Student: The site on this target includes its only cysteine, set in a loop beside a proline. The target is the bacillithiol system redox-active protein YtxJ from a Candidatus Woesearchaeota archaeon.

Target sequence: MYKKFNSISEISNNAIIFKHSNACPTSFRAKEEVDKIAKNNDVNIIIVQENRKLSNEIEEHYKIKHESPQIIIIKSGKVIGKLNHFDIKEEEINKILTKSD

Starting minibinder: SARERRIREDIAFLRTFLEMPAGQVRQYAGNRYVVEAVRFIERAYERLEGKKPSELSAADLRLLREAKENMIFLDRIFDENLDAEQIARLNRER

In silico complex, binder last:
């Protein structure tokens, strides 16, 4: 399920963050892929145009250069992968989610 | 193969990208870098549409990669609502 959030403190230690842009055609394509993930996973979604401050805070906190669209995957409080733009595919997200540490 | 499927989807997406809301393209119709990026994507689609992934030359694959880079360039302009000076700077950096 998609979950909107308003601060980094709402993000659990095991999380998927999706930065979506409502101004970017490639972000709508990416969202079609992430919708498939959201069927069986909680996905923390931000729409960049609605909350640029929080988008910047995500970049600063996790030290992942901002892109939109962007997926950030967190396990045990650590970033274990990121995907930008055309790399955002259901299969690529699942590869990161099933990775052994 | 998964690679061939991704290539087919990327080529098809060139058309979808070109059909996206005209308001954003119209807002930037006076900016040469935006116009040139759109024209590049149009030409890439014209050359690549209808080709099977097995038929793509190395030049065709470079063309597709460059078209994708132009789409990312435009997306960033639209996402950040850049002005003309910012667009020129972004273009110099890519």

How do they meet?

Tutor: The binder's first and third helices cover the target's Cys24, Pro25, Thr26 and Phe86, with polar contacts on either side. All structures and binding effects here are computed estimates, untested by experiment.

Student: Is the Glu9Lys, Asp10Gln candidate an improvement over the starting binder, our incumbent?

Tutor: No, it's predicted to be a large step backward. These first-helix acids form salt bridges with target Lys89 and Arg29, respectively. Neither replacement holds a steady contact, and the pose shifts. Removing negative charge opposite two basic residues is the likely cost.

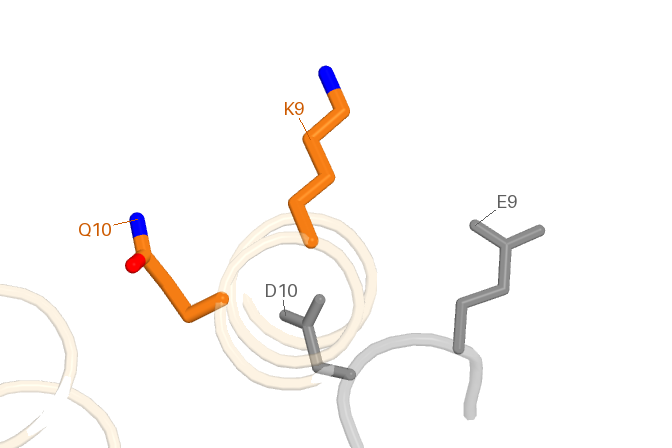
Glu9Lys and Asp10Gln, with the old binder laid onto the new pose; close-ups show old side chains gray, new ones orange and target residues blue, though none is near enough here. In every panel, a dashed line is a polar contact in that particular model; only those that persist from model to model count as bonds in the text.

Student: Up, down or flat: binding after Arg6Ser and Asp10Asn?

Tutor: Down, in the prediction. Binder Arg6 loses its salt bridge to target Glu91, and uncharged Asn10 lets go of target Arg29. The pose shifts, taking binder Phe13 off target Pro25, Thr26 and Arg29.

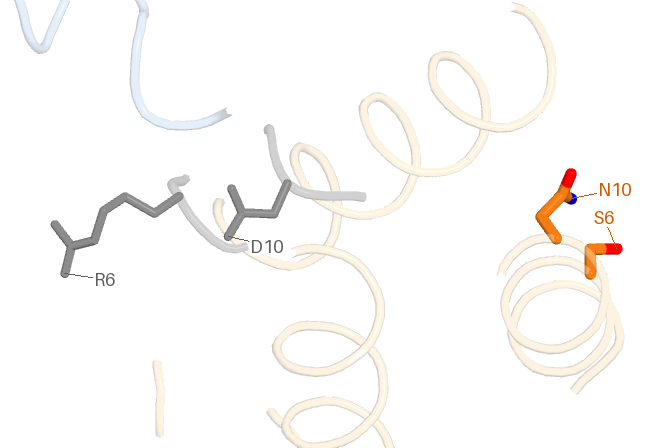
Arg6Ser and Asp10Asn, with the old binder laid onto the new pose and no target residue near enough to draw.

Student: Where does Arg6Gln with Glu9Gln land relative to the incumbent?

Tutor: On par, as modeled, so the incumbent stays. Both salt bridges go, but Gln6 packs and hydrogen-bonds with target Lys89, while Gln9 grazes target Arg29. Those bridges seem replaceable, at least with binder Asp10 intact.

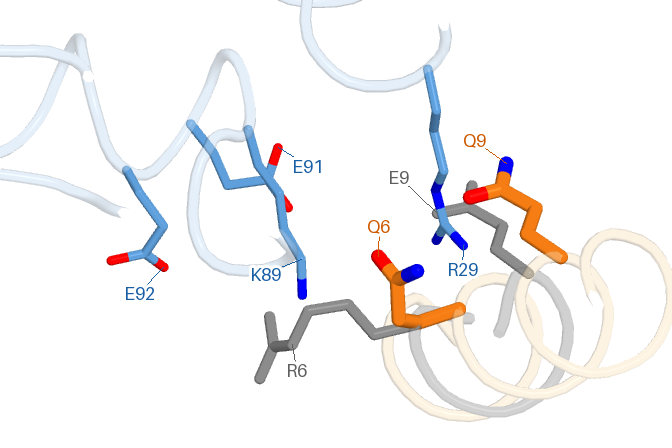
Arg6Gln and Glu9Gln with target Arg29, Lys89, Glu91 and Glu92.

Student: How would Glu9Ile and Lys68Val change engagement with the target?

Tutor: They're expected to weaken it greatly. Branched hydrophobic residues replace the acid facing target Lys89 and the third-helix lysine lying against target Phe86. The candidate's placement is too uncertain to say what they touch.

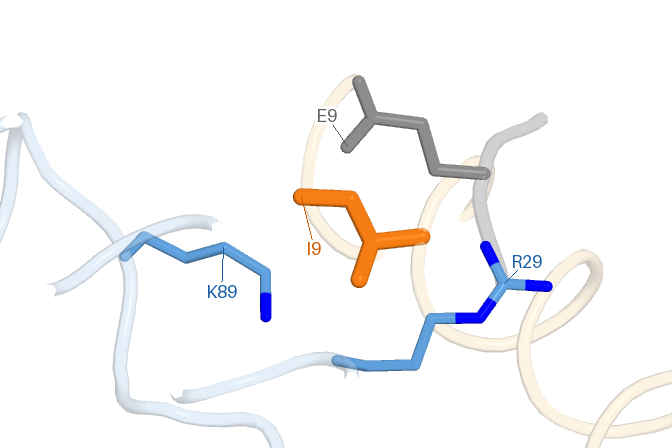
Glu9Ile with target Arg29 and Lys89.

Student: Do Glu9Tyr and Asp75Asn improve on the incumbent?

Tutor: No, they're a predicted step backward. Tyr9 trades a salt bridge for packing against target Arg29 and Lys89, and the bridges from binder Arg6 and Asp10 disappear. Third-helix Asp75 hydrogen-bonds to both the side chain and backbone of target Thr26; Asn75 still touches target Cys24 but loses the backbone bond. Either change could be responsible.

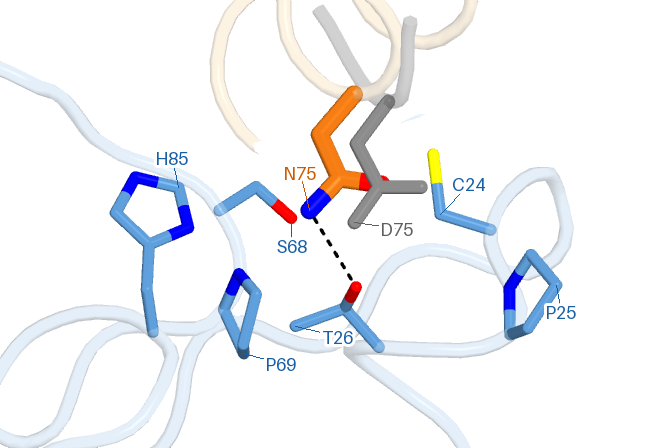
Asp75Asn with target residues including Cys24, Pro25, Thr26 and His85.

Student: Up, down or flat after Val35Gln and Phe78Met?

Tutor: Predicted binding goes up, making this the incumbent. Position 35, in the second helix, has no steady target contact either way. In the third helix, Met78 rests on target Ala23 as the phenylalanine does. The contacts don't explain the gain.

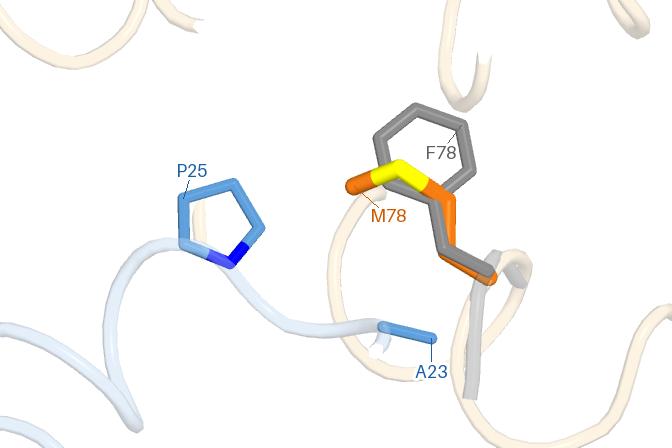
Phe78Met with target Ala23 and Pro25.

Student: Where does Glu46Asp with Leu61Arg land?

Tutor: Far below the incumbent, by prediction. Neither original residue holds the target. Second-helix Asp46 gains a salt bridge to target Lys89, but binder Phe13 leaves target Pro25, and binder Asp79 loses its hydrogen bond to target Ser68. Arg61 makes no steady contact; a charge replacing leucine might unsettle the binder's own packing.

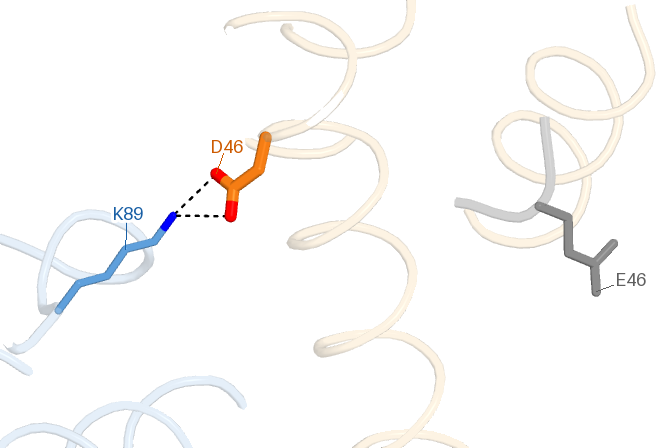
Glu46Asp with target Lys89, the old binder laid onto the new pose.

Student: How would Met71Ile and Asp79Tyr change engagement?

Tutor: They weaken it in the model. Ile71 keeps methionine's contact with target Phe86. Third-helix Asp79 hydrogen-bonds to target Ser21, Gln49 and Ser68 and pairs with Arg52. Tyr79 gives up those side-chain links for contacts with target Val48 and His66. This polar pocket probably prefers a compact acid.

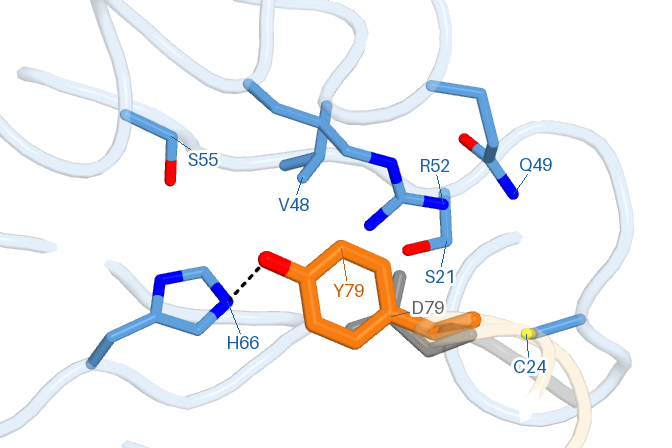
Asp79Tyr with target residues including Ser21, Val48, Gln49, Arg52 and His66.

Student: Is Met78Phe with Glu80Arg an improvement?

Tutor: No, it's predicted to be on par. Phe78 reaches target Pro25 as well as Ala23. Arg80 puts positive charge near target Arg52, which the glutamate only brushes, and binder Asp79 loses its bond to target Gln49. Packing and repulsion may offset each other.

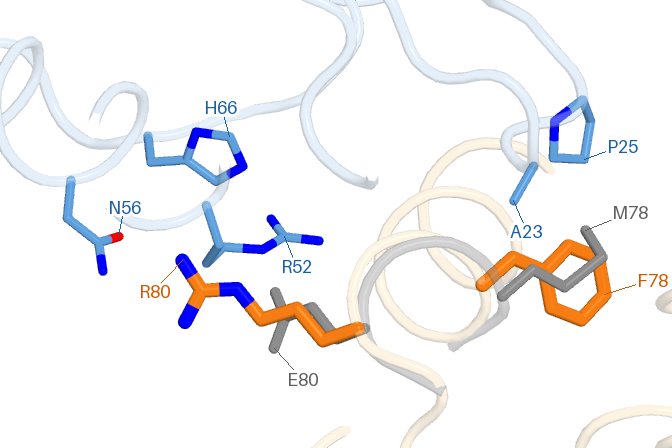
Met78Phe and Glu80Arg with target residues including Ala23, Pro25 and Arg52.

Student: Up, down or flat after Arg6His and Asp10Gln?

Tutor: Sharply down, the model suggests. His6 packs against target Lys89 and keeps a hydrogen bond to Glu91 in place of the salt bridge. Gln10 fails to hold target Arg29, and binder Ile72 leaves target Phe86. Since an earlier candidate tolerates losing Arg6, I suspect position 10.

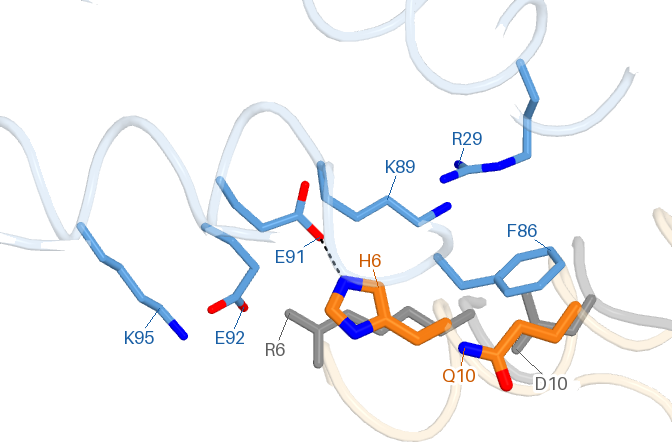
Arg6His and Asp10Gln with target residues including Arg29, Phe86, Lys89 and Glu91.

Student: Where does the Met71Gly, Met78Arg candidate land?

Tutor: Far below the incumbent in predicted binding. Gly71 has no side chain to cover target Phe86, and Arg78 only skims target Ala23. Binder Asp79 also loses its salt bridge to target Arg52. Two hydrophobic contacts are stripped back, and glycine within the helix may loosen it.

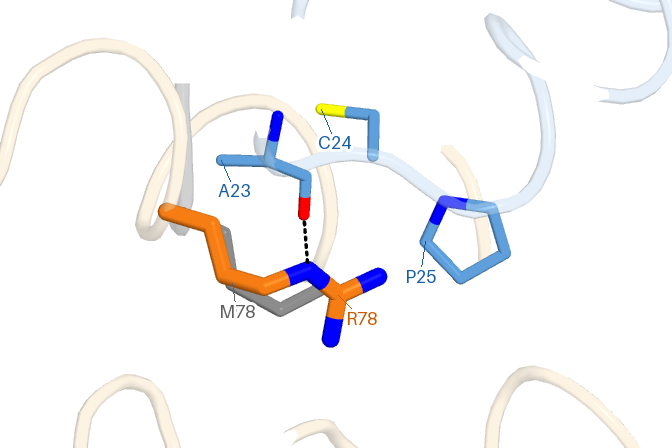
Met78Arg with target Ala23, Cys24 and Pro25.

Student: How would Glu46Asp and Glu80Gly change engagement?

Tutor: They're predicted to strengthen it, and this candidate becomes the incumbent. Asp46 has no steady target contact here, Gly80 is as marginal to target Arg52 as the glutamate, and binder Asp75 loses packing against target Thr26. None of that explains the gain. It does suggest that the earlier setback involving Glu46Asp depends on Leu61Arg.

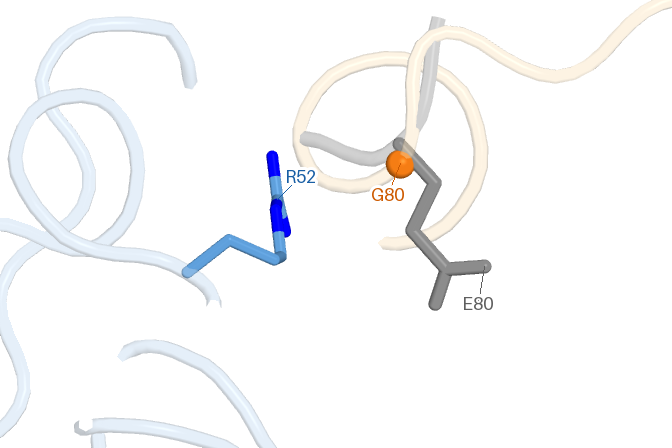
Glu80Gly with target Arg52.

Student: Are Asp10Glu and Asp79Glu an improvement?

Tutor: No, they're a large predicted step backward. Both keep their charge and add one carbon. Glu79 retains its links to target Arg52 and His66 and adds Val48 and Ser68, but Glu10 loses target Arg29. Length appears to matter along with charge, most visibly at position 10.

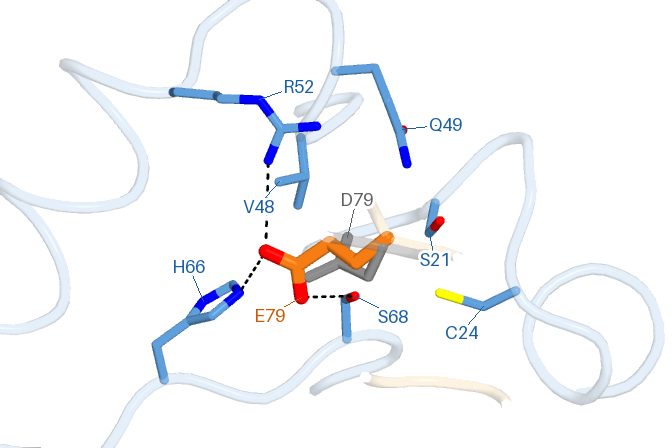
Asp79Glu with target residues including Val48, Gln49, Arg52, His66 and Ser68.

Student: Up, down or flat after Asp10Asn and Glu42Val?

Tutor: Far down, as computed. Asn10 drops the bridge to target Arg29 and the pose shifts. Second-helix position 42, previously out of contact, now sets valine against target Arg29 and Phe86, while binder Phe13 leaves target Pro25 and Thr26. The new contacts apparently don't repay the loss.

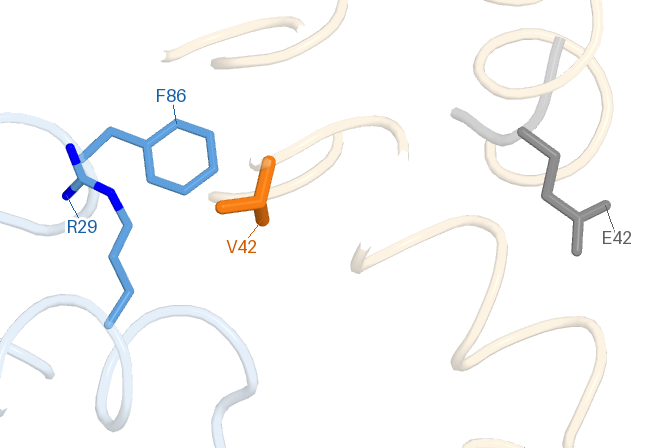
Glu42Val with target Arg29 and Phe86, the old binder laid onto the new pose.

Student: Where does Arg39Glu with Glu42Val land?

Tutor: Far below the incumbent, according to the prediction. Neither second-helix position touches the target steadily, before or after, so the contacts offer no explanation. Glu42Val may also contribute to the previous candidate's loss.

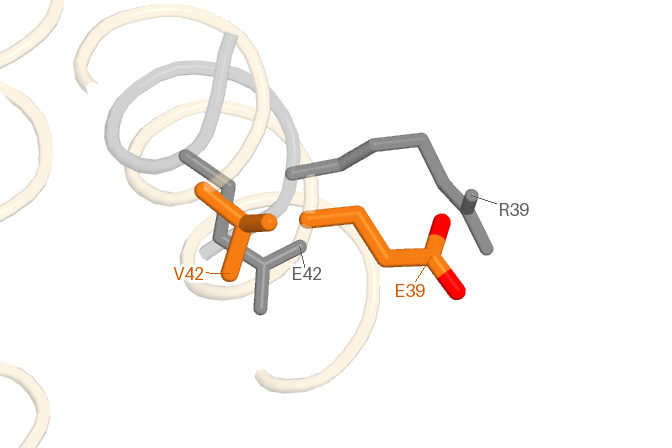
Arg39Glu and Glu42Val, with no target residue near enough to draw.

Student: How would Phe13Asn and Met78Ala change engagement?

Tutor: They're expected to weaken it greatly. First-helix Phe13 spans target Pro25, Thr26, Arg29 and Phe86, whereas Asn13 reaches only Phe86. Ala78 keeps target Ala23 but loses Pro25, and the bridges from binder Arg6 and Asp10 vanish. This patch probably needs bulkier nonpolar cover.

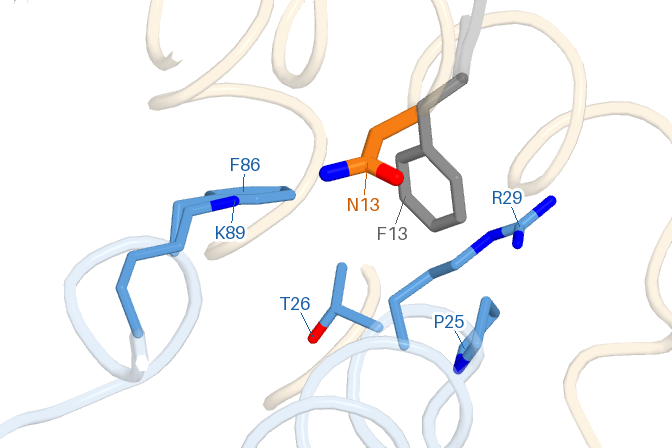
Phe13Asn with target Pro25, Thr26, Arg29, Phe86 and Lys89.

Student: Is Met20Asn with Gly80Arg an improvement?

Tutor: No, a step backward in the model. Binder Met20 reaches from a loop to target Pro25 and Phe28, and short, polar Asn20 holds neither. Arg80 again sits near the like charge of target Arg52. An earlier candidate carries that arginine without a net loss, so position 20 may matter more.

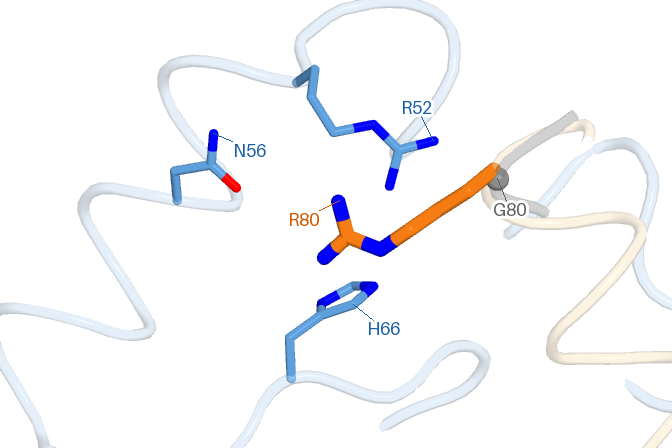
Gly80Arg with target Arg52, Asn56 and His66.

Student: Up, down or flat after Met20Ile and Lys68Phe?

Tutor: Down, by prediction. Phe68 lies against target Phe86 just as the lysine does. Ile20 loses target Phe28 and only grazes Pro25, and binder Phe13 slips off target Thr26. Methionine's unbranched reach may be what suits position 20.

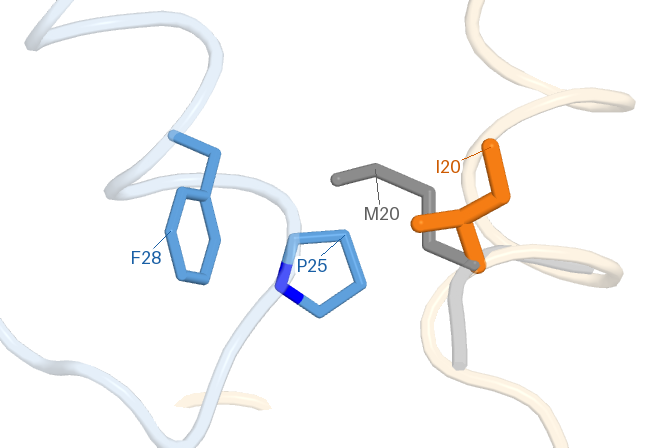
Met20Ile with target Pro25 and Phe28.

Student: Which design is best overall?

Tutor: The one carrying Val35Gln, Phe78Met, Glu46Asp and Glu80Gly. Its predicted binding is far better than the starting binder's, and its interface is modeled confidently.

Final sequence: SARERRIREDIAFLRTFLEMPAGQVRQYAGNRYVQEAVRFIERAYDRLEGKKPSELSAADLRLLREAKENMIFLDRIMDGNLDAEQIARLNRER

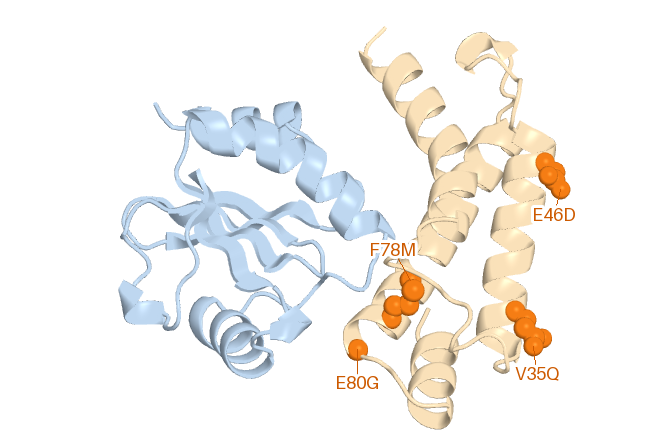
The final complex, with the target pale blue, the binder pale orange and side chains that differ from the start as orange spheres.

Student: So what does this target want from a binder?

Tutor: Mutations come in pairs, so single-residue lessons are inferences, and the gains have no clear explanation in the contacts. Still, the predictions favor broad nonpolar cover: binder Phe13, Phe17, Met20 and Met78 around target Pro25, and Met71, Ile72 and the long chain of Lys68 against target Phe86. They also favor three aspartates: binder Asp10 opposite target Arg29, Asp75 at target Cys24 and Thr26, and Asp79 among target Gln49, Arg52 and His66. Binder positions 6 and 9 tolerate glutamine together, and 78 accepts methionine or phenylalanine.

The predictions disfavor neutralizing or lengthening Asp10, enlarging Asp79, and putting small or polar residues at the nonpolar contacts. They also caution against arginine at 61 or valine at 42, although neither position touches the target steadily in the best design.